The target is large ribosomal subunit protein uL22 from a Cloacimonadota bacterium.

Target sequence: MEGKCVSRFVRISPAKARRVANLVKDKDVITAIAMLEQIPNSAANPIRKAIKSAVSNIISQAGEIKVKEEDIILISIKVDTGSFKFMKRLRPRAMGRADVIKHRTSHISVIVAEKEEKEA

Starting nanobody (both chains are numbered sequentially): QVQLQESGGGLVQAGGSLRLSCAASGTTISIYDMGWYRQAPGKERELVAGIPPEGMLIYADSVKSRFTISRDNAKNTVYLQMNSLKPEDTAVYYCAAFTRRRRYRRYWGQGTQVTVSS

A model of the two together, with the target as the first chain:
């Protein structure tokens, strides 16, 4: 059973988001969320929220089946470059010309799953 | 097989201290995310403290500054020093190990009771 969250057009550069994602990518969700609360990087909060949303989606999918958060692991975090045409803003200039500033955005995709380890 | 054995629990007065130990066998703990969880009656199990291999220590807000997690890889043991204990800390404490290297692996200890009296 998997839960997914896609956050589109997050106002964080893809490079910054990828650095934070790589810190937690192989963790269970409880550990990942706790680490992200302590990381002093602006990308930590959007990623933490995306993980929490994916966890909520798997719990919602389960219905009457009890799914413990401790049994949910982080399968993947993907960061894609988003379109910047929606995030332009003008920077005023003293000589009467305005520069167009383009801000990169990110699409953050999170997959979590309920998995129980089985020894072969 | 991998086994985790907790020890050090017991009854203690509020304000007191305990040190929990988690001895691992069947593997080395150096590559595992090690942690302490607790479960009070009627509540869900919650993370208390974690010590990933990367060394970034993790604490629940309710135990920050009072509890200290550490690991001794030579003794294959993880510790939880618990100071300034409160009745709210009463729970069964579980040692856990997690790794995702080749396959998802998670192990739990049997638990040790910690009771803090008023």
């Amino acid at each position: 059973m998997e839960g997914k969250c896609v956050s589109r057009f997050v106002r964080i550069s893809p490079a910054k988001a990828r650095r934070v994602a790589n810190l937690v990518k192989d963790k269970d969700v409880i550990t990942a969320i706790a680490m992200l609360e302590q990381i002093p990087n602006s990308a930590a909060n959007p990623i933490r929220k995306a993980i929490k949303s994916a966890v909520s989606n798997i719990i919602s999918q389960a219905g009457e089946i009890k799914v413990k958060e401790e049994d949910i692991i982080l399968i993947s975090i993907k960061v894609d470059t988003g379109s910047f045409k929606f995030m332009k803003r003008l920077r005023p200039r003293a000589m009467g010309r305005a520069d167009v500033i383009k801000h990169r955005t990110s699409h953050i995709s999170v997959i979590v799953a309920e998995k129980e380890e089985k020894e072969a | 097989q991998v086994q985790l054995q907790e020890s050090g629990g017991g009854l203690v007065q509020a304000g007191g201290s305990l040190r929990l130990s988690c001895a691992a066998s069947g593997t080395t703990i150096s590559i595992y995310d090690m942690g302490w969880y607790r479960q009070a009656p009627g509540k869900e199990r919650e993370l208390v403290a974690g010590i990933p291999p990367e060394g970034m220590l993790i604490y629940a807000d309710s135990v920050k500054s009072r509890f200290t997690i550490s690991r001794d890889n030579a003794k294959n043991t993880v510790y939880l020093q618990m100071n300034s204990l409160k009745p709210e800390d009463t729970a069964v404490y579980y040692c856990a190990a997690f790794t995702r290297r080749r396959r998802y692996r998670r192990y739990w200890g049997q638990g040790t009771q910690v009771t803090v009296s008023s």

All structures and binding outcomes here come from prediction rather than measurement.

The first variant has asparagine in place of the binder's Tyr104, a CDR3 residue that lies against the target's Ile73, Ile75 and Lys115. Predicted affinity is about the same, and the starting design remains the baseline. Asn104 reaches only Ile73, which suggests that the ring's other contacts are dispensable.

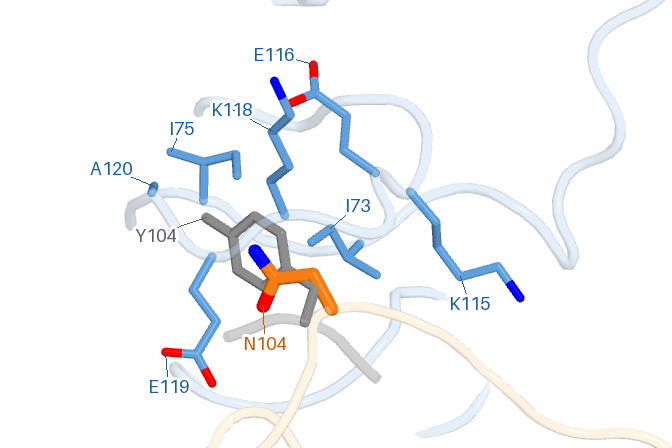
Asparagine in place of Tyr104 near target Ile73, Ile75 and Lys115, with the old side chain gray, the new one orange and the target blue. The close-ups each come from a single predicted structure, whose polar contacts are dashed; some don't hold up in repeat predictions, and the text doesn't count them.

The next variant puts serine in place of the same Tyr104. The modelled interaction gets weaker, and tyrosine stays. Ser104 hydrogen-bonds to the backbone of target Lys115, but the pose shifts. CDR3 gains contacts with Lys115 and Glu2, while the binder's Arg45 loses its salt bridge to Glu70. Serine may be too small to brace the loop against Ile73.

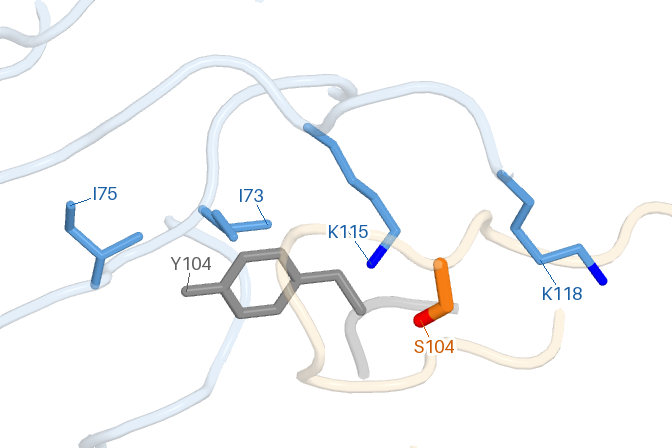
Serine in place of Tyr104, with target Ile73, Ile75 and Lys115.

In CDR2, tyrosine is tried in place of Met56, which rests on the target's Met35, Gln38 and Ile39. The score is essentially level, so the edit is not kept. Tyr56 covers the same residues, suggesting that this helical surface accepts a ring as well as a flexible nonpolar chain.

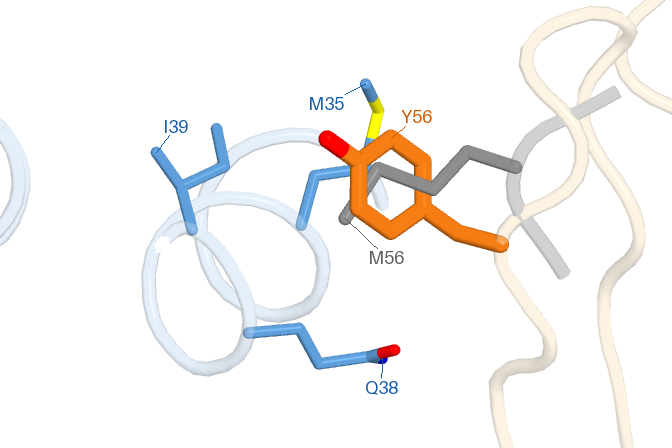
Tyrosine in place of Met56, with target Met35, Gln38 and Ile39.

Serine then goes in place of Pro52, a CDR2 residue that only grazes target Lys27. This variant is far inferior by the score and is dropped. It has no reliable docked position. So faint a contact cannot explain the loss, but a small, flexible residue may support the loop poorly.

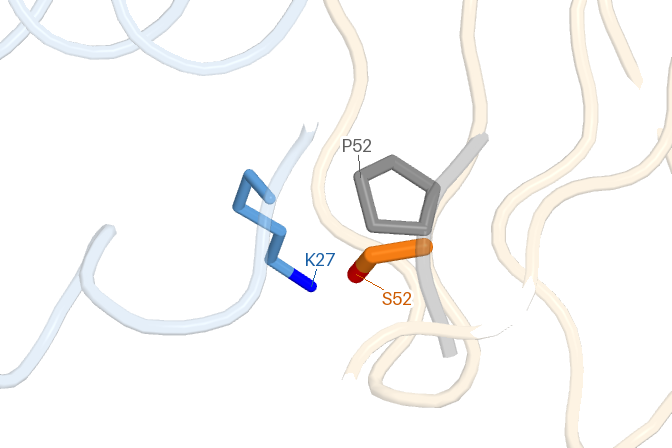
Serine in place of Pro52, overlaid on the baseline pose near target Lys27.

The following edit is lysine in place of Arg106, a CDR3 residue that leans on target Asp28 and forms a salt bridge with it. Predicted affinity is higher, and this variant becomes the baseline. Lys106 keeps the salt bridge and adds a hydrogen bond to the backbone of Glu70. Its compact charged tip may fit better between these partners, outweighing the contacts that binder Arg100 and Tyr104 lose around Lys25 and Ile75.

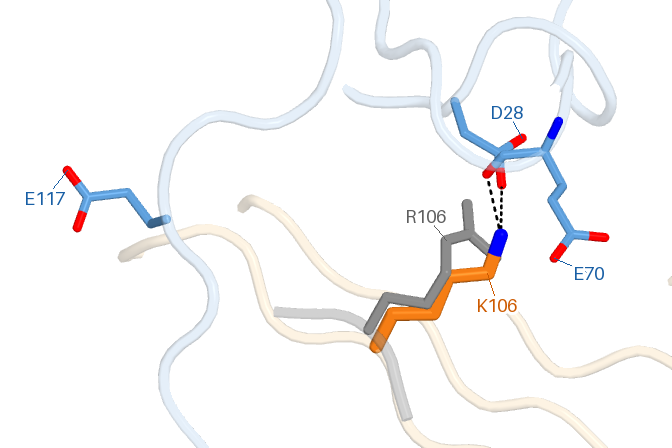
Lysine in place of Arg106, with target Asp28 and Glu70.

One variant combines threonine in place of Asp33 (CDR1) with phenylalanine in place of Glu54 and valine in place of Ile58 (both CDR2). The two acids form salt bridges with target Lys27, and Ile58 sits on Ala34 and Met35. The modelled interaction gets much weaker, and the set is discarded. No dependable pose emerges. Removing both charge partners of Lys27 is a plausible cause, though the edits cannot be separated.

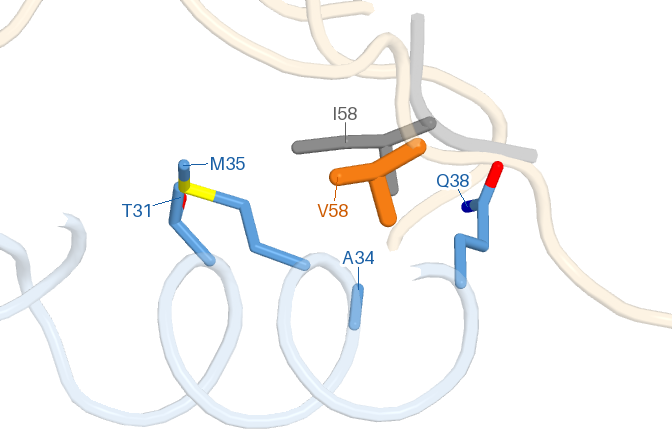
Valine in place of Ile58, overlaid on the baseline pose beside target Ala34 and Met35.

Glutamine is next in place of Tyr104, which now touches target Ile73 and Lys115. Predicted affinity is far lower, so tyrosine is retained. The complex cannot be placed with confidence. The contacts do not explain why glutamine fares so differently from asparagine, although the baseline has changed between the two.

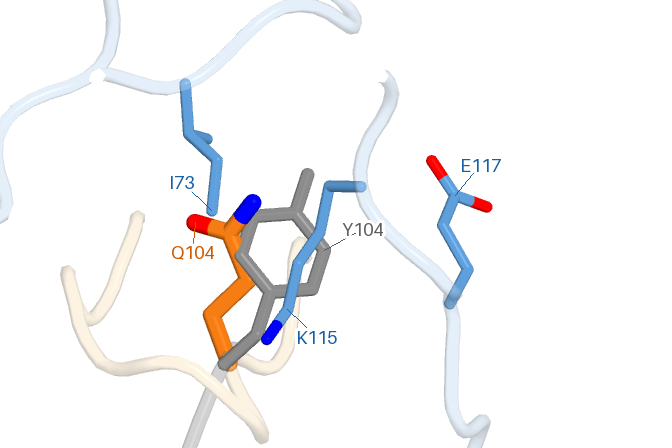
Glutamine in place of Tyr104, with target Ile73 and Lys115.

Another variant has threonine in place of Pro52, which in this baseline brushes target Lys27 and Met35. It is superior by the score and is carried forward. Thr52 settles against Met35, and binder Tyr107 gains a contact with Glu119, while Met56 loses Gln38 and Ile39. Threonine's methyl-bearing branch probably supplies packing that serine cannot.

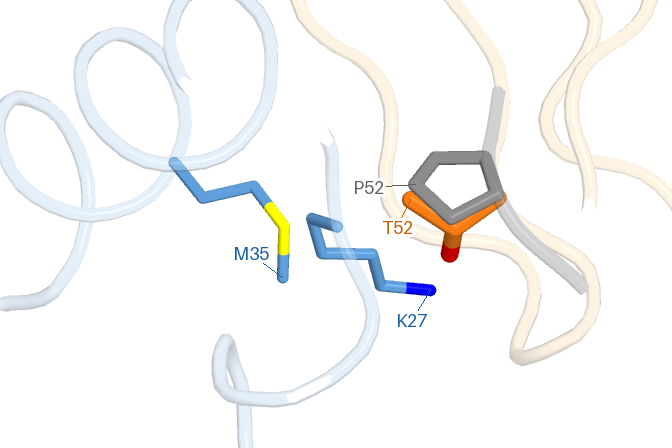
Threonine in place of Pro52, with target Lys27 and Met35.

Glutamate is then tested in place of Asp33, a salt-bridge partner of target Lys27. The modelled interaction gets much weaker, and aspartate stays. Glu33 still pairs with Lys27, but binder Thr52 loses Met35 and Tyr107 loses Glu119. Charge alone appears insufficient, and the longer side chain may disturb the surrounding fit.

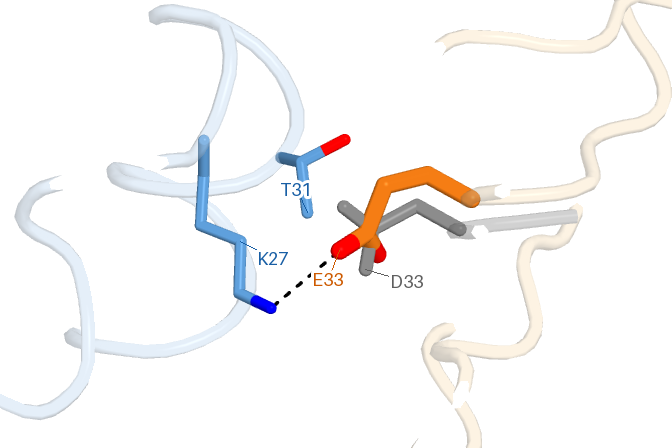
Glutamate in place of Asp33, with target Lys27 and Thr31.

In CDR3, tyrosine goes in place of Phe98, whose ring lies against target Lys27, Asp28 and Ile73. Predicted affinity is lower, and the edit is set aside. Tyr98 touches the same residues, but the binder loses Tyr59's backbone hydrogen bond to Gln38 and Tyr107's contact with Glu119. The added hydroxyl may be awkward to accommodate in this site.

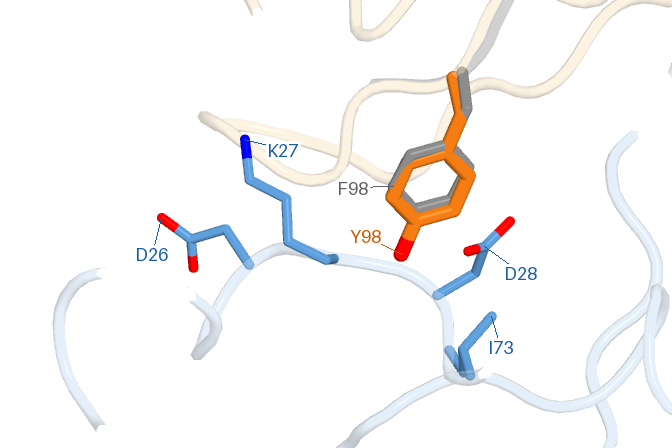
Tyrosine in place of Phe98, with target Lys27, Asp28 and Ile73.

The next edit is lysine in place of Arg100, a CDR3 residue that contacts target Asp26 and hydrogen-bonds to the backbone of Leu74. The modelled interaction is little changed, and the baseline stands. Lys100 keeps both contacts and also bonds to the backbone of Lys25. Either long, positive side chain seems able to serve the backbone carbonyls here.

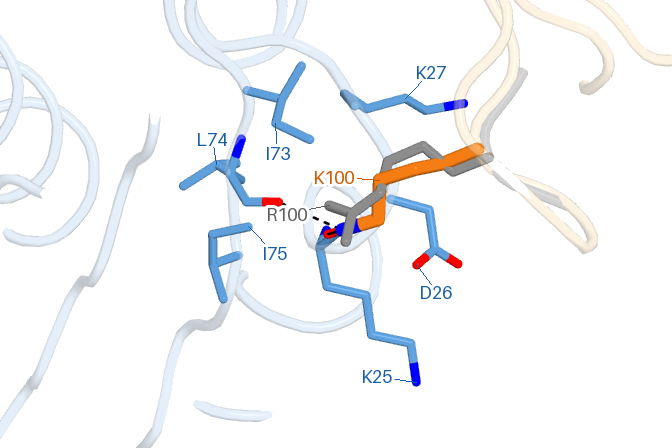
Lysine in place of Arg100, with target Lys25, Asp26 and Leu74.

A further variant carries serine in place of Asp33, threonine in place of Glu54 and phenylalanine in place of Leu57. The acids pair with target Lys27, while Leu57 in CDR2 makes a backbone hydrogen bond to Gln38. The combination is far inferior by the score and is not adopted. Its binding position is uncertain. Again Lys27 loses its acidic partners, a likely cause, although Phe57 could contribute.

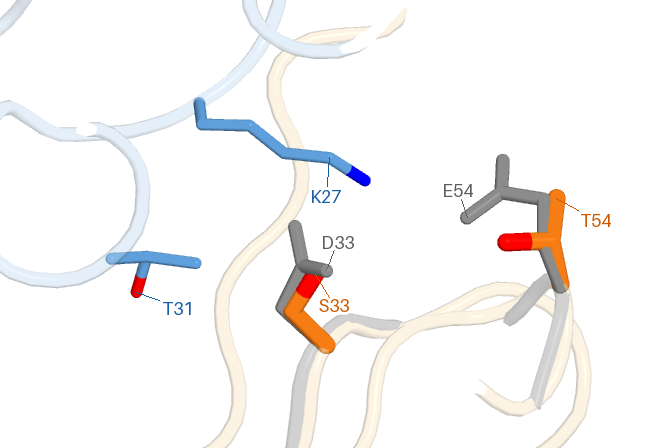
Serine in place of Asp33 and threonine in place of Glu54, overlaid on the baseline pose near target Lys27 and Thr31.

Tyrosine is tried in place of Arg101, a CDR3 residue with no consistent target contact. Predicted affinity holds roughly steady, and arginine is kept. Tyr101 likewise stays clear of the target, which probably explains the tolerance. Binder Lys106 loses its salt bridge to Asp28 without evident cost.

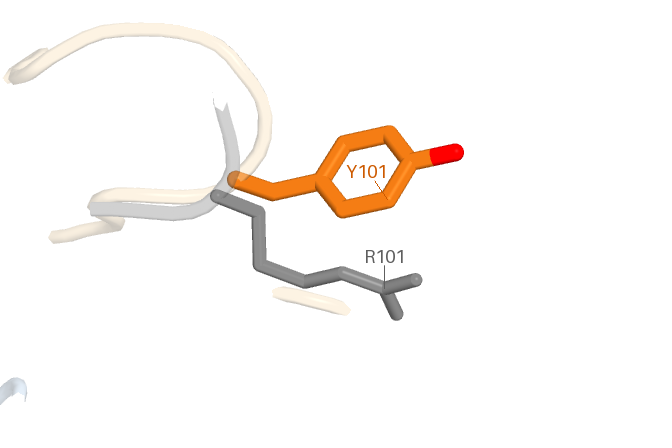
Tyrosine in place of Arg101, with no target residue near enough to be drawn.

The next combination is aspartate in place of Ile31, isoleucine in place of Pro53 and leucine in place of Ile58. Ile31 in CDR1 makes no lasting target contact, Pro53 in CDR2 skims Lys27, and Ile58 rests on Ala34 and Met35. The modelled interaction gets stronger, and all three edits enter the baseline. Each new residue has much the same contacts as its predecessor, while binder Met56 regains Gln38 and Tyr59 loses its hydrogen bond there. A subtle reseating of CDR2 is possible, but no single edit can be credited.

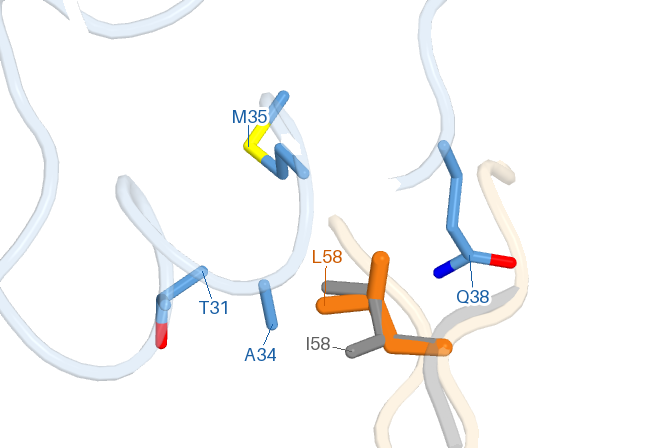
Leucine in place of Ile58, with target Thr31, Ala34, Met35 and Gln38.

In CDR3, a variant has glutamine in place of Arg103, asparagine in place of Tyr104 and tryptophan in place of Arg105. Of the old residues, only Tyr104 steadily touches the target, at Ile73 and Lys115. The score is about even, and the baseline is unchanged. Asn104 holds Ile73 and Trp105 lies against Lys115 and Lys118, while binder Arg100 loses Ile73. Gains and losses may cancel, or packing near the target's C-terminus may count for little.

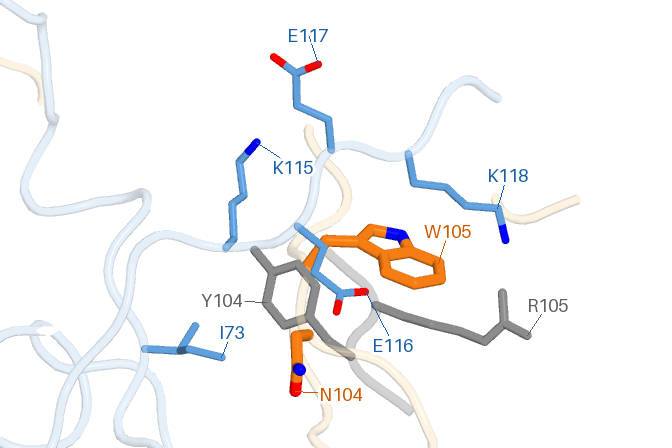
Asparagine in place of Tyr104 and tryptophan in place of Arg105, with target Ile73, Lys115 and Lys118.

Serine in place of Asp33 is then combined with leucine in place of Met56 and histidine in place of Phe98. On the target, Asp33 pairs with Lys27, Met56 touches Met35 and Gln38, and Phe98 covers Lys27, Asp28 and Ile73. Predicted affinity is much lower, and the variant is dropped. No trustworthy pose is found. Losing both a charge and a nonpolar ring beside Lys27 could account for this, but the edits' shares are unknown.

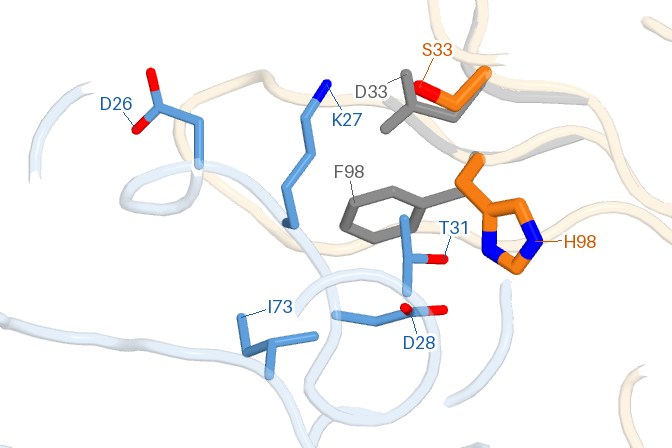
Histidine in place of Phe98 and serine in place of Asp33, overlaid on the baseline pose with target Lys27, Asp28 and Ile73.

Back in CDR2, tyrosine goes in place of Thr52, which sits against target Met35. The modelled interaction gets far weaker, so threonine stays. The model gives no clear binding arrangement. A large ring probably overfills the space beside Lys27 and Met35.

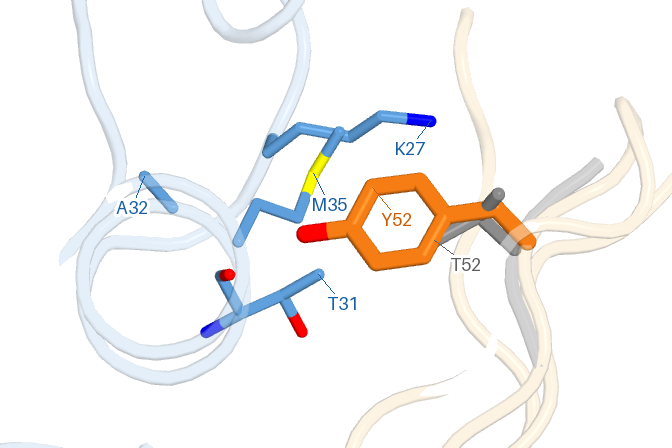
Tyrosine in place of Thr52, overlaid on the baseline pose with target Lys27, Thr31 and Met35.

Proline in place of the same Thr52 restores the starting residue. Predicted affinity is about unchanged, and threonine is retained. Pro52 now also rests on target Met35, though binder Met56 loses Gln38. Threonine's earlier advantage therefore seems to depend on context, perhaps on the since-edited positions 53 and 58.

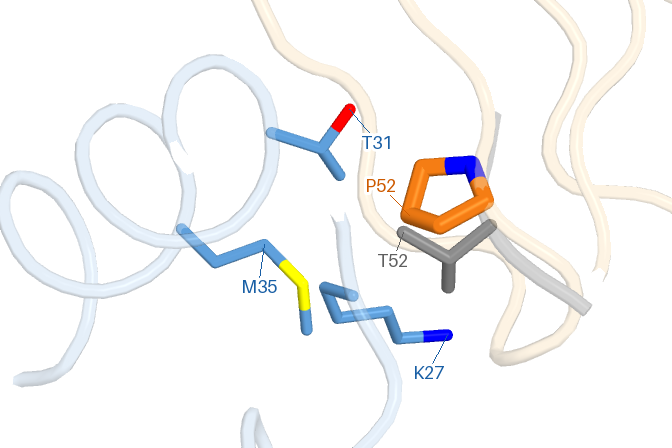
Proline in place of Thr52, with target Lys27, Thr31 and Met35.

The best design overall carries Asp31, Thr52, Ile53, Leu58 and Lys106. It is far superior to the start by the score, and its interface is predicted with confidence.

Final sequence: QVQLQESGGGLVQAGGSLRLSCAASGTTISDYDMGWYRQAPGKERELVAGITIEGMLLYADSVKSRFTISRDNAKNTVYLQMNSLKPEDTAVYYCAAFTRRRRYRKYWGQGTQVTVSS

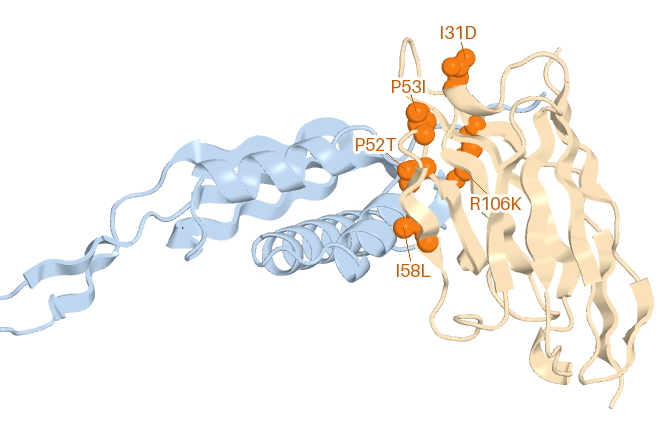
The final complex, with the target pale blue, the binder pale orange and the side chains that differ from the start as orange spheres.

The predictions favor a binder that surrounds target Lys27 with Asp33, Glu54 and the nonpolar ring of Phe98. Position 33 prefers the short acid, while Glu54 is never tested alone. Lysine at 106 suits target Asp28 and the Glu70 backbone, and arginine or lysine at 100 serves the Leu74 backbone. Around target Met35, the models favor compact threonine or proline at 52 and accept methionine or tyrosine at 56, with leucine at 58 supported only as part of a combination. Position 104 accepts tyrosine or asparagine against Ile73. The unedited framework completes the interface, with Tyr37 and Leu47 on target Ile30, and Arg45 and Trp108 on Glu70.

The predictions argue against lengthening Asp33 or removing the acids around Lys27, and against tyrosine at 98, serine or tyrosine at 52, and serine or glutamine at 104.